The target was a globin domain-containing protein from Campylobacterales.

Target sequence: MNEETKAIIKSTAPIIKEHGEAITTAMYKRMFEKYPEAKELFKNAEPDQYKKLANMVYAYAANIDNLDALQSGIDKVAHIHVNVNILPEHYPWVGESLIGAIKEVLGEAATPEILNAWEEAYDFLAKVFIAREEEIYAEQ

Starting binder sequence: DEDLEDLEDLEDLNSPEGLMLFAAYFLYLDGIIFFSDDDDEVKDAERRLKKFAKIFRKVRKKSQ

Predicted starting complex, target first:
């Protein structure tokens, strides 16, 4: 991932933290209005889990310029993804949904510059996970 | 768990909101796996992700 994208992610990280609770709260509200049964998936989540998702998104942004700190976590997640049969084609679908959610919640504040940077950041992380997962699959 | 099996019966999971629900839960579980030091919490997240990956394949298959 290039230095321009890293700079945009770092400069938008405070914005993501400030709006992160609003983004996740609105996402869950819309999802639960349409799918009331899905509340059971998040049964302990109503006040704190919405904040935890926002904090997770912020944590990825905050560590974008220190990927060595992420390596052990990436390896742990990649092994579990292989164990549960996560495949490369799953990543674009998750990415599209995440970017769409950001756009819906932020409205006019979700400028093309911000959306493009987060799309690139997600694509970069997805490629890192895919590459590691391919190595693990081949070692089986 | 029985809660994940109830989602398999929802025909509307191909909707934008259904796909968003899938992505939100996927990212939530990955966050637990990535950041948690509690082995029991991580094992539970892995078990849930395994079931959710099966649902995701069904949603993808139907969208074609």
């Amino acid at each position: 991932m290039n230095e321009e994208t890293k700079a945009i992610i770092k400069s938008t990280a405070p914005i993501i933290k400030e709006h992160g609770e609003a983004i996740t709260t609105a996402m869950y509200k819309r999802m639960f209005e349409k799918y009331p049964e899905a509340k059971e998936l998040f049964k302990n989540a109503e006040p704190d889990q919405y904040k935890k998702l926002a904090n997770m998104v912020y944590a990825y942004a905050a560590n974008i310029d220190n990927l060595d700190a992420l390596q052990s976590g990436i390896d742990k997640v990649a092994h579990i993804h292989v164990n549960v049969n996560i495949l490369p084609e799953h990543y674009p679908w998750v990415g599209e949904s995440l970017i769409g959610a950001i756009k819906e919640v932020l409205g006019e504040a979700a400028t093309p510059e911000i959306l493009n940077a987060w799309e690139e950041a997600y694509d970069f992380l997805a490629k890192v996970f895919i590459a590691r997962e391919e190595e693990i699959y081949a070692e089986q | 768990d029985e809660d994940l099996e109830d989602l398999e019966d929802l025909e509307d999971l191909n909707s934008p909101e259904g796909l968003m629900l899938f992505a939100a839960y996927f990212l939530y579980l990955d966050g637990i796996i990535f950041f948690s030091d509690d082995d029991d919490e991580v094992k539970d997240a892995e078990r849930r992700l395994k079931k959710f990956a099966k649902i995701f394949r069904k949603v993808r298959k139907k969208s074609q």

All structures and effects on binding were computed, not measured.

The first mutant combined D12Y, at a loop residue with a backbone hydrogen bond to target Tyr35, and E46V, at a helix 3 residue lying against target Ile80. Predicted affinity was lower, and the starting design remained the incumbent. No reliable pose emerged, so contacts could not explain the decline.

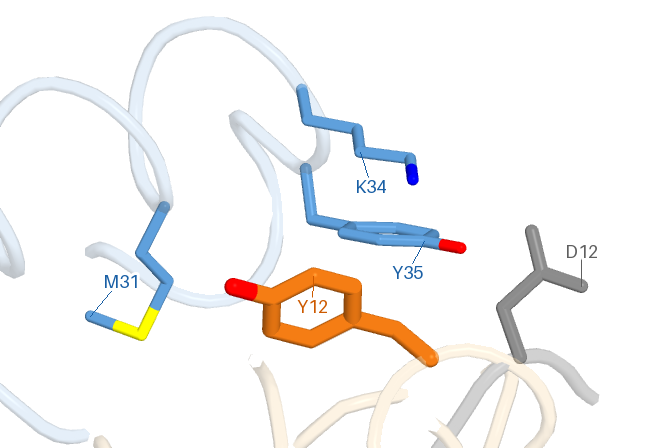
D12Y near target Lys34 and Tyr35, with the old side chain in gray, the new one in orange and target residues in blue. Throughout, dashed lines are the polar contacts of just the one model drawn; the text goes by what most predictions agree on, which may be fewer bonds.

Y28S removed a helix 2 ring that touched target Phe42 and Gln49, while F52V shortened a helix 3 residue that grazed target Leu41. Predicted affinity was essentially unchanged, and neither mutation was kept. Binder Ser28 hydrogen-bonded to target Gln49 and touched Leu53, perhaps offsetting loop contacts lost at target Lys34 and Tyr35.

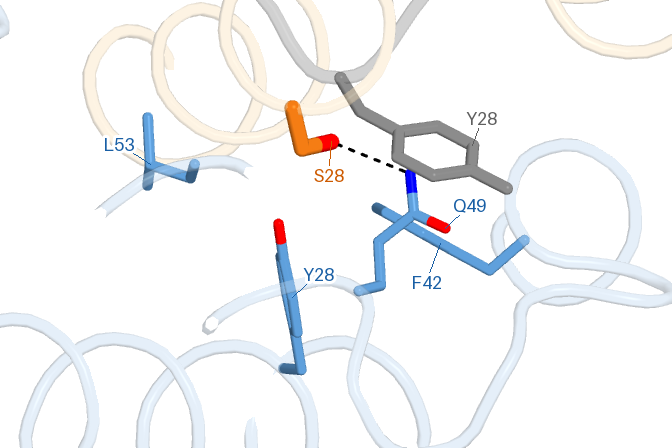
Binder mutation Y28S beside target Phe42, Gln49 and Leu53.

L4F and L49F replaced leucines that contacted target Leu41 from helix 1 and Val84 from helix 3, respectively. The modelled interface improved, and this mutant became the incumbent. Binder Phe4 stayed on Leu41, whereas Phe49 reached target His81 and Ile86 as well as Val84. The larger ring may have filled that surface better, although neither mutation was tested alone.

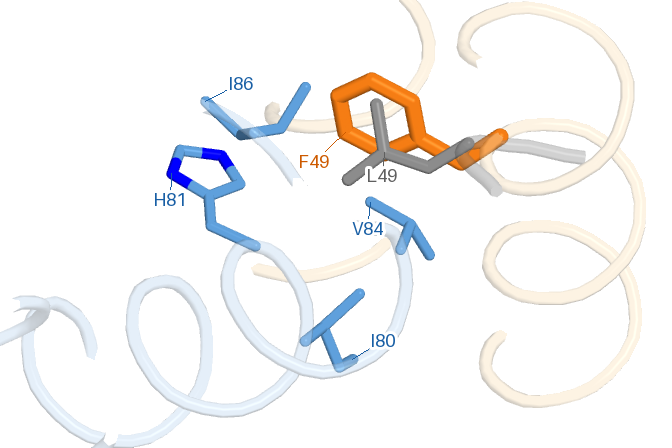
L49F with target His81, Val84 and Ile86.

In helix 2, F22N replaced a ring set against target His90, Trp93 and Val94, and F26L one among target His81, Ile86, Tyr91 and Val94. The mutant was predicted to bind far more weakly. It could not be placed with confidence, possibly because smaller side chains left this largely nonpolar patch underfilled.

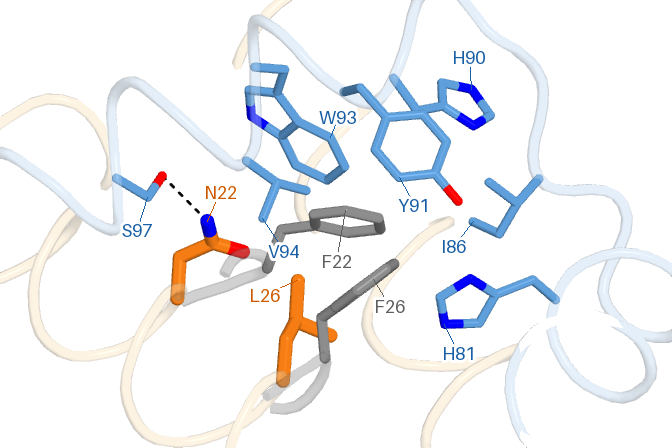
F22N and F26L near target His81, His90, Trp93 and Val94.

D30Q and F35N altered two helix 2 residues touching target Met56; binder Asp30 also hydrogen-bonded to target His81. Predicted affinity was much lower, with no dependable pose. Glutamine's extra length may have disrupted the hydrogen bond, but its effect could not be separated from that of F35N.

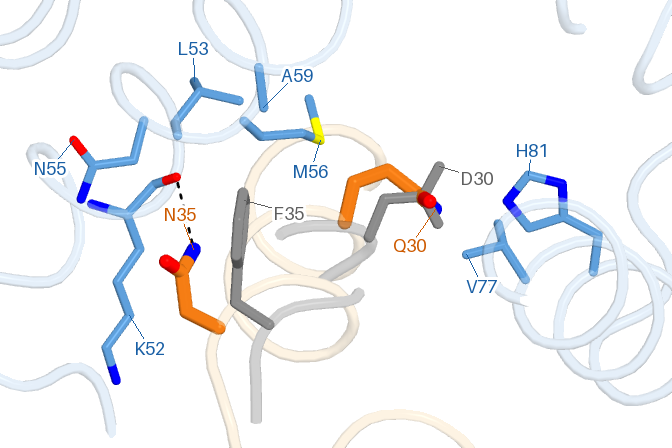
D30Q and F35N with target Asn55, Met56 and His81.

L21K changed a helix 2 leucine nestled among target Met31, Tyr35 and Ala38, and F52A removed a ring resting on target Leu41. The modelled interface deteriorated sharply. The binder's placement was uncertain, but burying a charge among nonpolar side chains was a plausible cost.

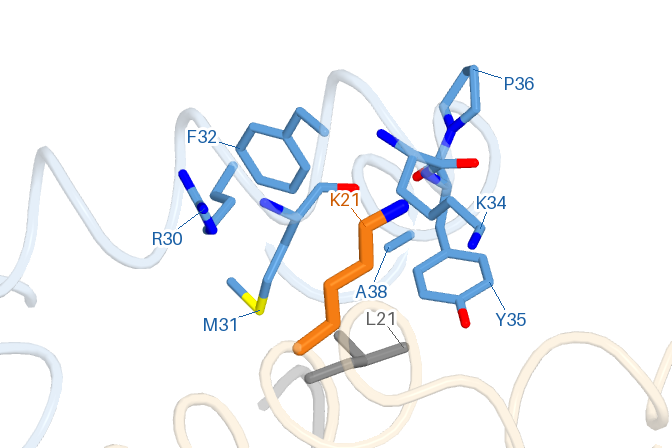
L21K, overlaid on the incumbent's pose, near target Met31, Tyr35 and Ala38.

L13I modified a loop contact with target Tyr35, and E46M replaced a glutamate that touched target Ile80 and now hydrogen-bonded to Asn83. Predicted affinity was far lower. No credible pose was obtained, leaving loss of that hydrogen bond as only a tentative explanation.

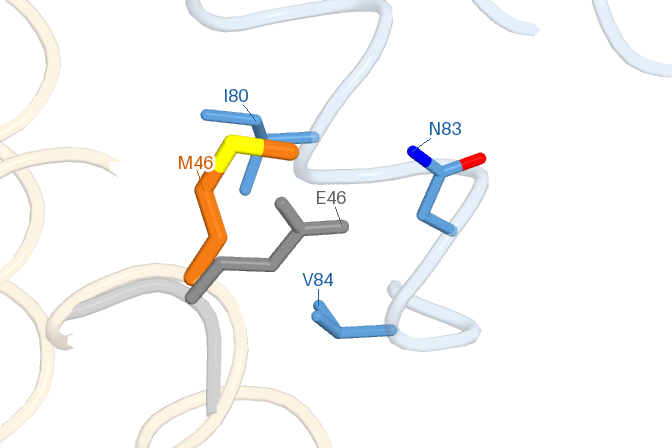
E46M, superimposed on the incumbent's pose, beside target Ile80, Asn83 and Val84.

Two helix 2 mutations followed: E17M, where glutamate formed a salt bridge with target Lys34 and touched Tyr35, and G31I, where glycine scarcely reached target Met56. The mutant was predicted to bind about as tightly as the incumbent, which was retained. Binder Met17 lay along target Arg30, Met31, Lys34 and Tyr35, and binder Ile31 met target Lys52, Leu53 and Met56. This added packing may have balanced the loss of the salt bridge and of binder Tyr25's hydrogen bond to the target Leu41 backbone.

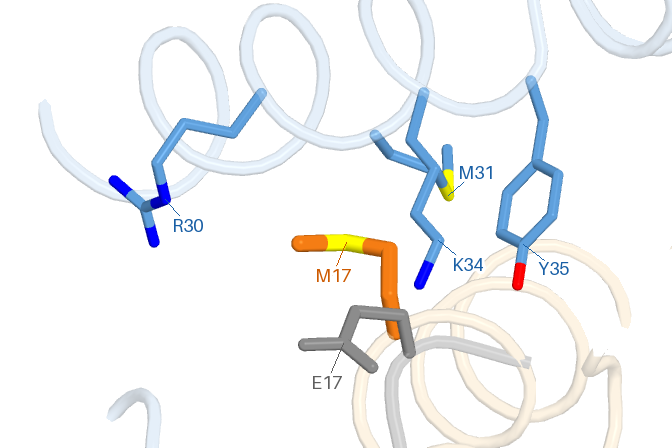
E17M with target Arg30, Met31, Lys34 and Tyr35.

M20R replaced a helix 2 methionine contacting target Met27, Arg30 and Met31, while F49L reverted the ring spanning target His81, Val84 and Ile86. Predicted affinity was lower. Binder Arg20 contacted target Ser97 instead, forming a backbone hydrogen bond, and binder Leu49 retained only Val84. Reduced nonpolar packing at either site could have accounted for the decline.

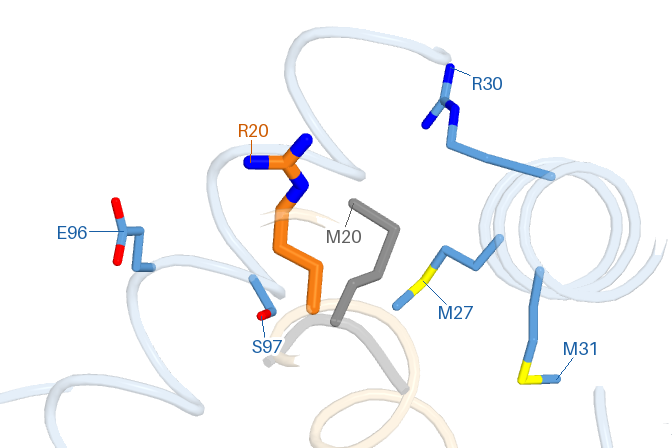
M20R near target Met27, Arg30, Met31 and Ser97.

L19K changed a helix 2 leucine lying on target Trp93, and A53V enlarged a helix 3 alanine that skimmed target Val84 and Ile86. The mutant was predicted to bind more tightly, and both mutations were carried forward. Binder Lys19 kept the Trp93 contact, presumably through its hydrocarbon stem, and Val53 met target Asn85. Binder Leu10 also gained contact with target Glu37, and binder Glu11 a backbone hydrogen bond to target Tyr35, so part of the benefit may have been indirect.

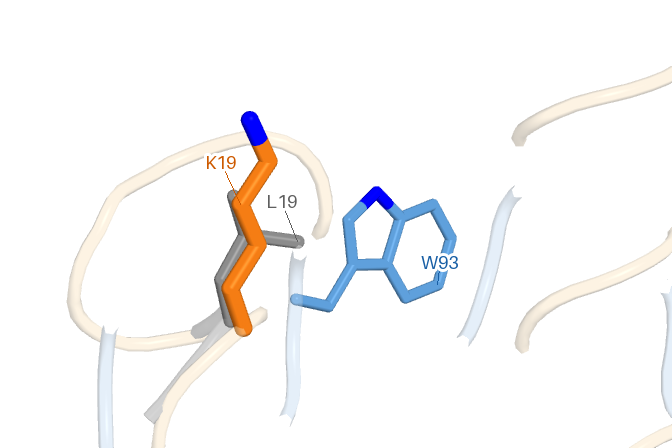
L19K beside target Trp93.

F22Y added a hydroxyl to the ring contacting target His90, Trp93 and Val94, and V53F enlarged the residue touching target Asn85. The modelled interface deteriorated greatly. Binder Tyr22 kept only Trp93, while Phe53 reached target Ile86 and His90, suggesting that the two rings competed for space around His90.

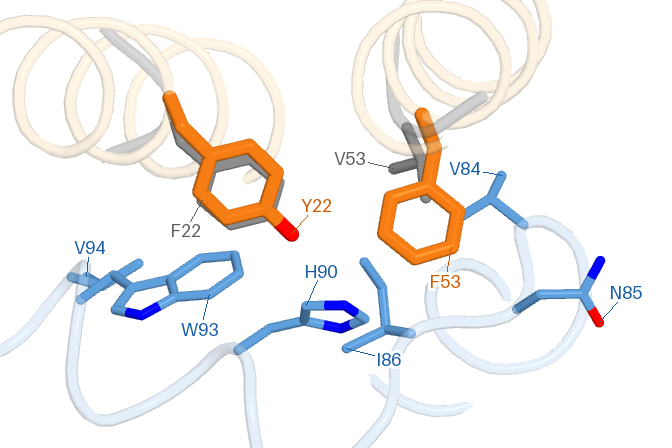
F22Y and V53F with target Asn85, Ile86, His90 and Trp93.

A23E, at a helix 2 alanine facing target Val94, was paired with F26L, at the ring among target His81, Ile86, Tyr91 and Val94. Much lower affinity was predicted, and no convincing pose was found. A carboxylate against valine and the loss of aromatic bulk were both plausible causes.

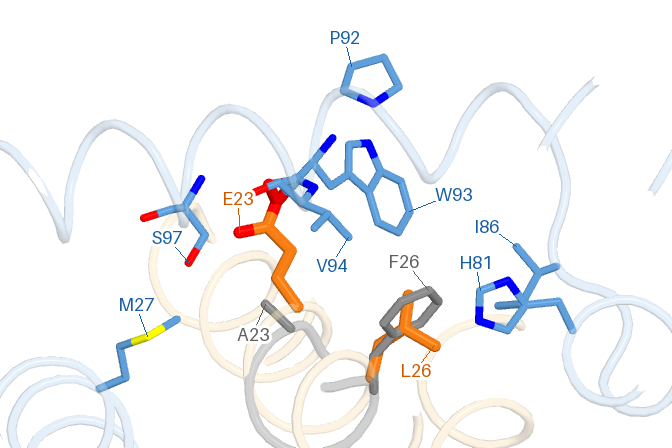
A23E and F26L near target His81, Ile86 and Val94.

D3E lengthened a helix 1 acid near the like-charged target Glu40, and E17D shortened one forming salt bridges with target Arg30 and Lys34. Predicted affinity barely moved, and the incumbent stood. Binder Glu3 touched target Glu40 and Leu41, while Asp17 kept the Arg30 bridge and still contacted Lys34. Conserving both charges probably limited the effect.

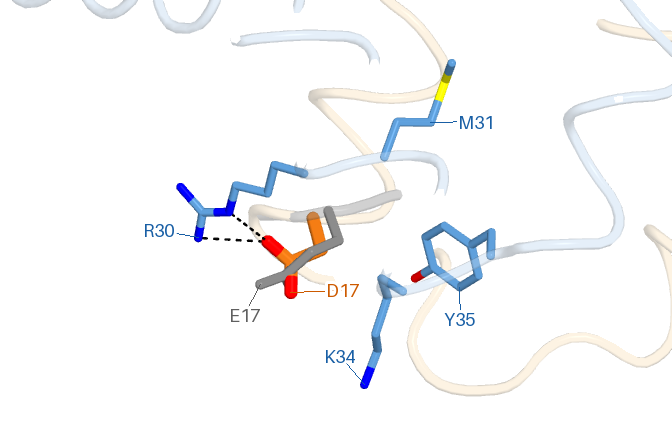
E17D beside target Arg30, Lys34 and Tyr35.

L13V shortened the loop leucine on target Tyr35, and F35E replaced a helix 2 ring touching target Asn55 and Met56. Predicted affinity was far higher, making this mutant the incumbent. Binder Val13 only brushed Tyr35, and binder Glu35 lay against target Lys52 and Asn55. Binder Phe34 gained contacts with target Met56 and Ala59, and binder Leu27 with target Leu98, while some contacts with target Lys76 disappeared. An acid may have suited the nearby Lys52 and let helix 2 settle differently, although no salt bridge was seen there and L13V could also have contributed.

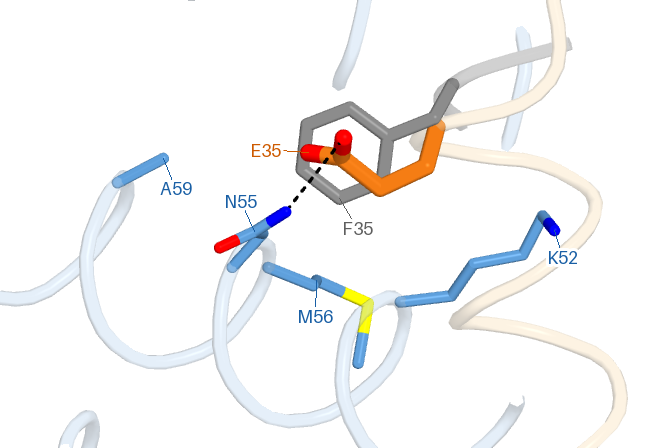
F35E with target Lys52, Asn55 and Met56.

D30N neutralized the aspartate contacting target Met56 and His81, and F34I replaced the helix 2 ring among target Met56, Ala59, Tyr60 and Val77. The mutant was predicted to bind much more weakly. Binder Asn30 preserved the His81 hydrogen bond but lost Met56, and Ile34 touched only Val77. Diminished packing was a likely cause, though the missing charge may also have mattered.

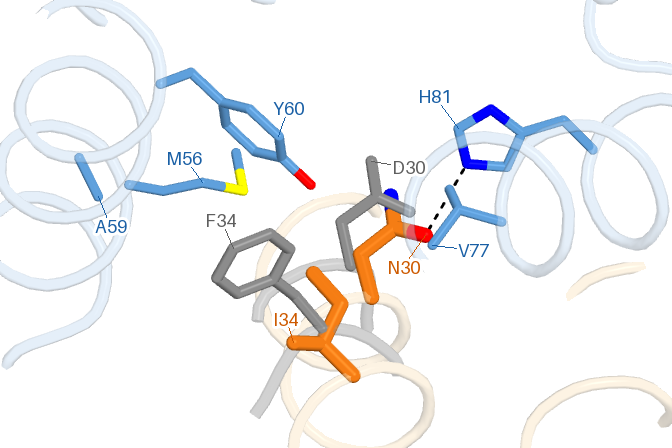
D30N and F34I near target Met56, Tyr60, Val77 and His81.

In the loop, L10N replaced a leucine touching target Tyr35 and Glu37, and D12I an aspartate with a salt bridge to target Lys34 and a backbone hydrogen bond to Tyr35. A large deterioration of the modelled interface followed. Both new residues merely rested on Tyr35, and binder Glu11 lost its backbone hydrogen bond, suggesting a less well anchored loop.

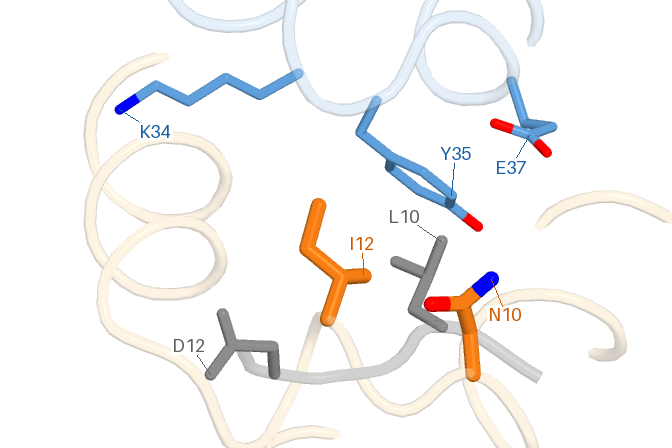
L10N and D12I with target Lys34, Tyr35 and Glu37.

F4Y added a hydroxyl to the ring on target Leu41, and E46M replaced the glutamate contacting target Ile80 and Asn83. Predicted affinity was much lower. Both positions kept their neighbors, but methionine did not preserve the Asn83 hydrogen bond, and binder Asp12 lost its salt bridge to target Lys34. These polar losses may have driven the decline.

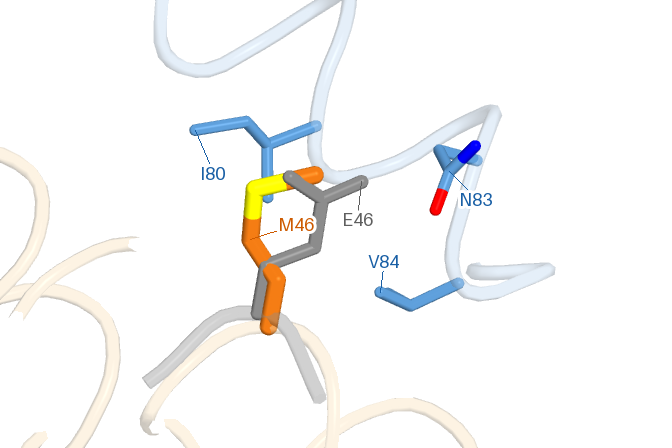
E46M near target Ile80, Asn83 and Val84.

L7E changed a helix 1 leucine lying against target Glu37 and Leu41, and A23W enlarged the alanine facing target Val94. The modelled interface deteriorated severely. Binder Glu7 made no lasting contact, perhaps being repelled by Glu37, and binder Asp3 lost a salt bridge to target Lys43. Binder Trp23 reached target Met27, Val94 and Ser97, but its bulk may have disturbed the surrounding fit.

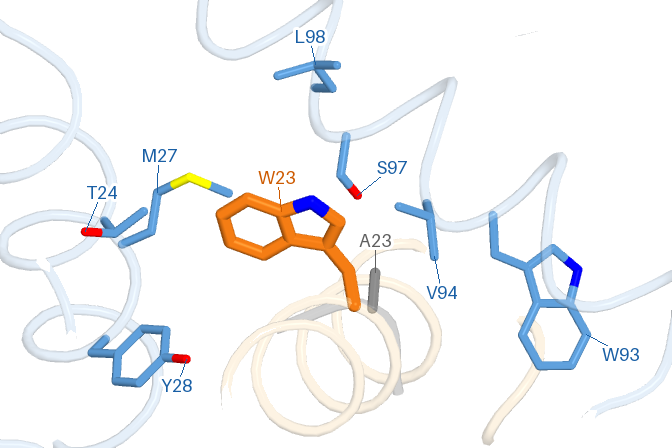
A23W with target Met27, Val94 and Ser97.

The best design carried L4F, L13V, L19K, F35E, L49F and A53V. Its interface was modelled with confidence, and its predicted affinity was far higher than that of the starting design.

Final binder sequence: DEDFEDLEDLEDVNSPEGKMLFAAYFLYLDGIIFESDDDDEVKDAERRFKKFVKIFRKVRKKSQ

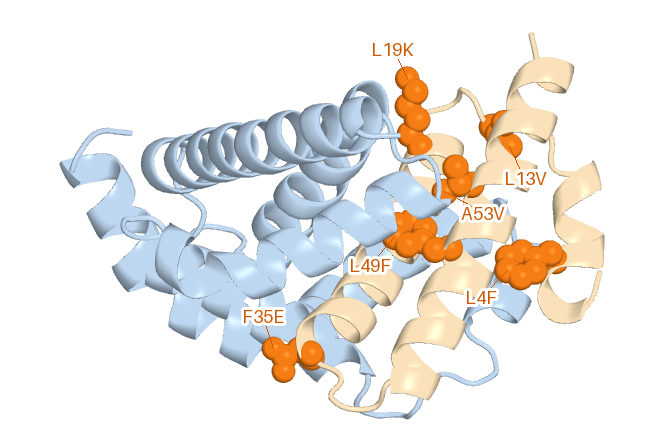
The final complex, with the target in pale blue, the binder in pale orange and side chains differing from the start as orange spheres.

Because mutations came in pairs, preferences at single positions remained inferences. The predictions favored a largely nonpolar helix 2 as the core of the interface: binder Phe22 on target His90 and Trp93, binder Phe26 among target His81, Ile86, Tyr91 and Val94, and binder Phe34 against target Met56, Ala59, Tyr60 and Val77. Leucine at binder position 21 and a small alanine at 23 suited the same face, and helix 3 extended it with Phe49. Around this core, the predictions favored binder leucines at 7 and 10 and acids with polar target partners: Asp12 with Lys34, Asp30 with His81, Glu35 near Lys52 and Glu46 with Asn83. Binder positions 3, 17, 28 and 31 tolerated the substitutions tried. The predictions disfavored mutants that shrank the core rings, crowded target His90, put charge at binder positions 7, 20, 21 or 23, added bulk at 23, or traded the acids at 12 and 46 for hydrophobic side chains.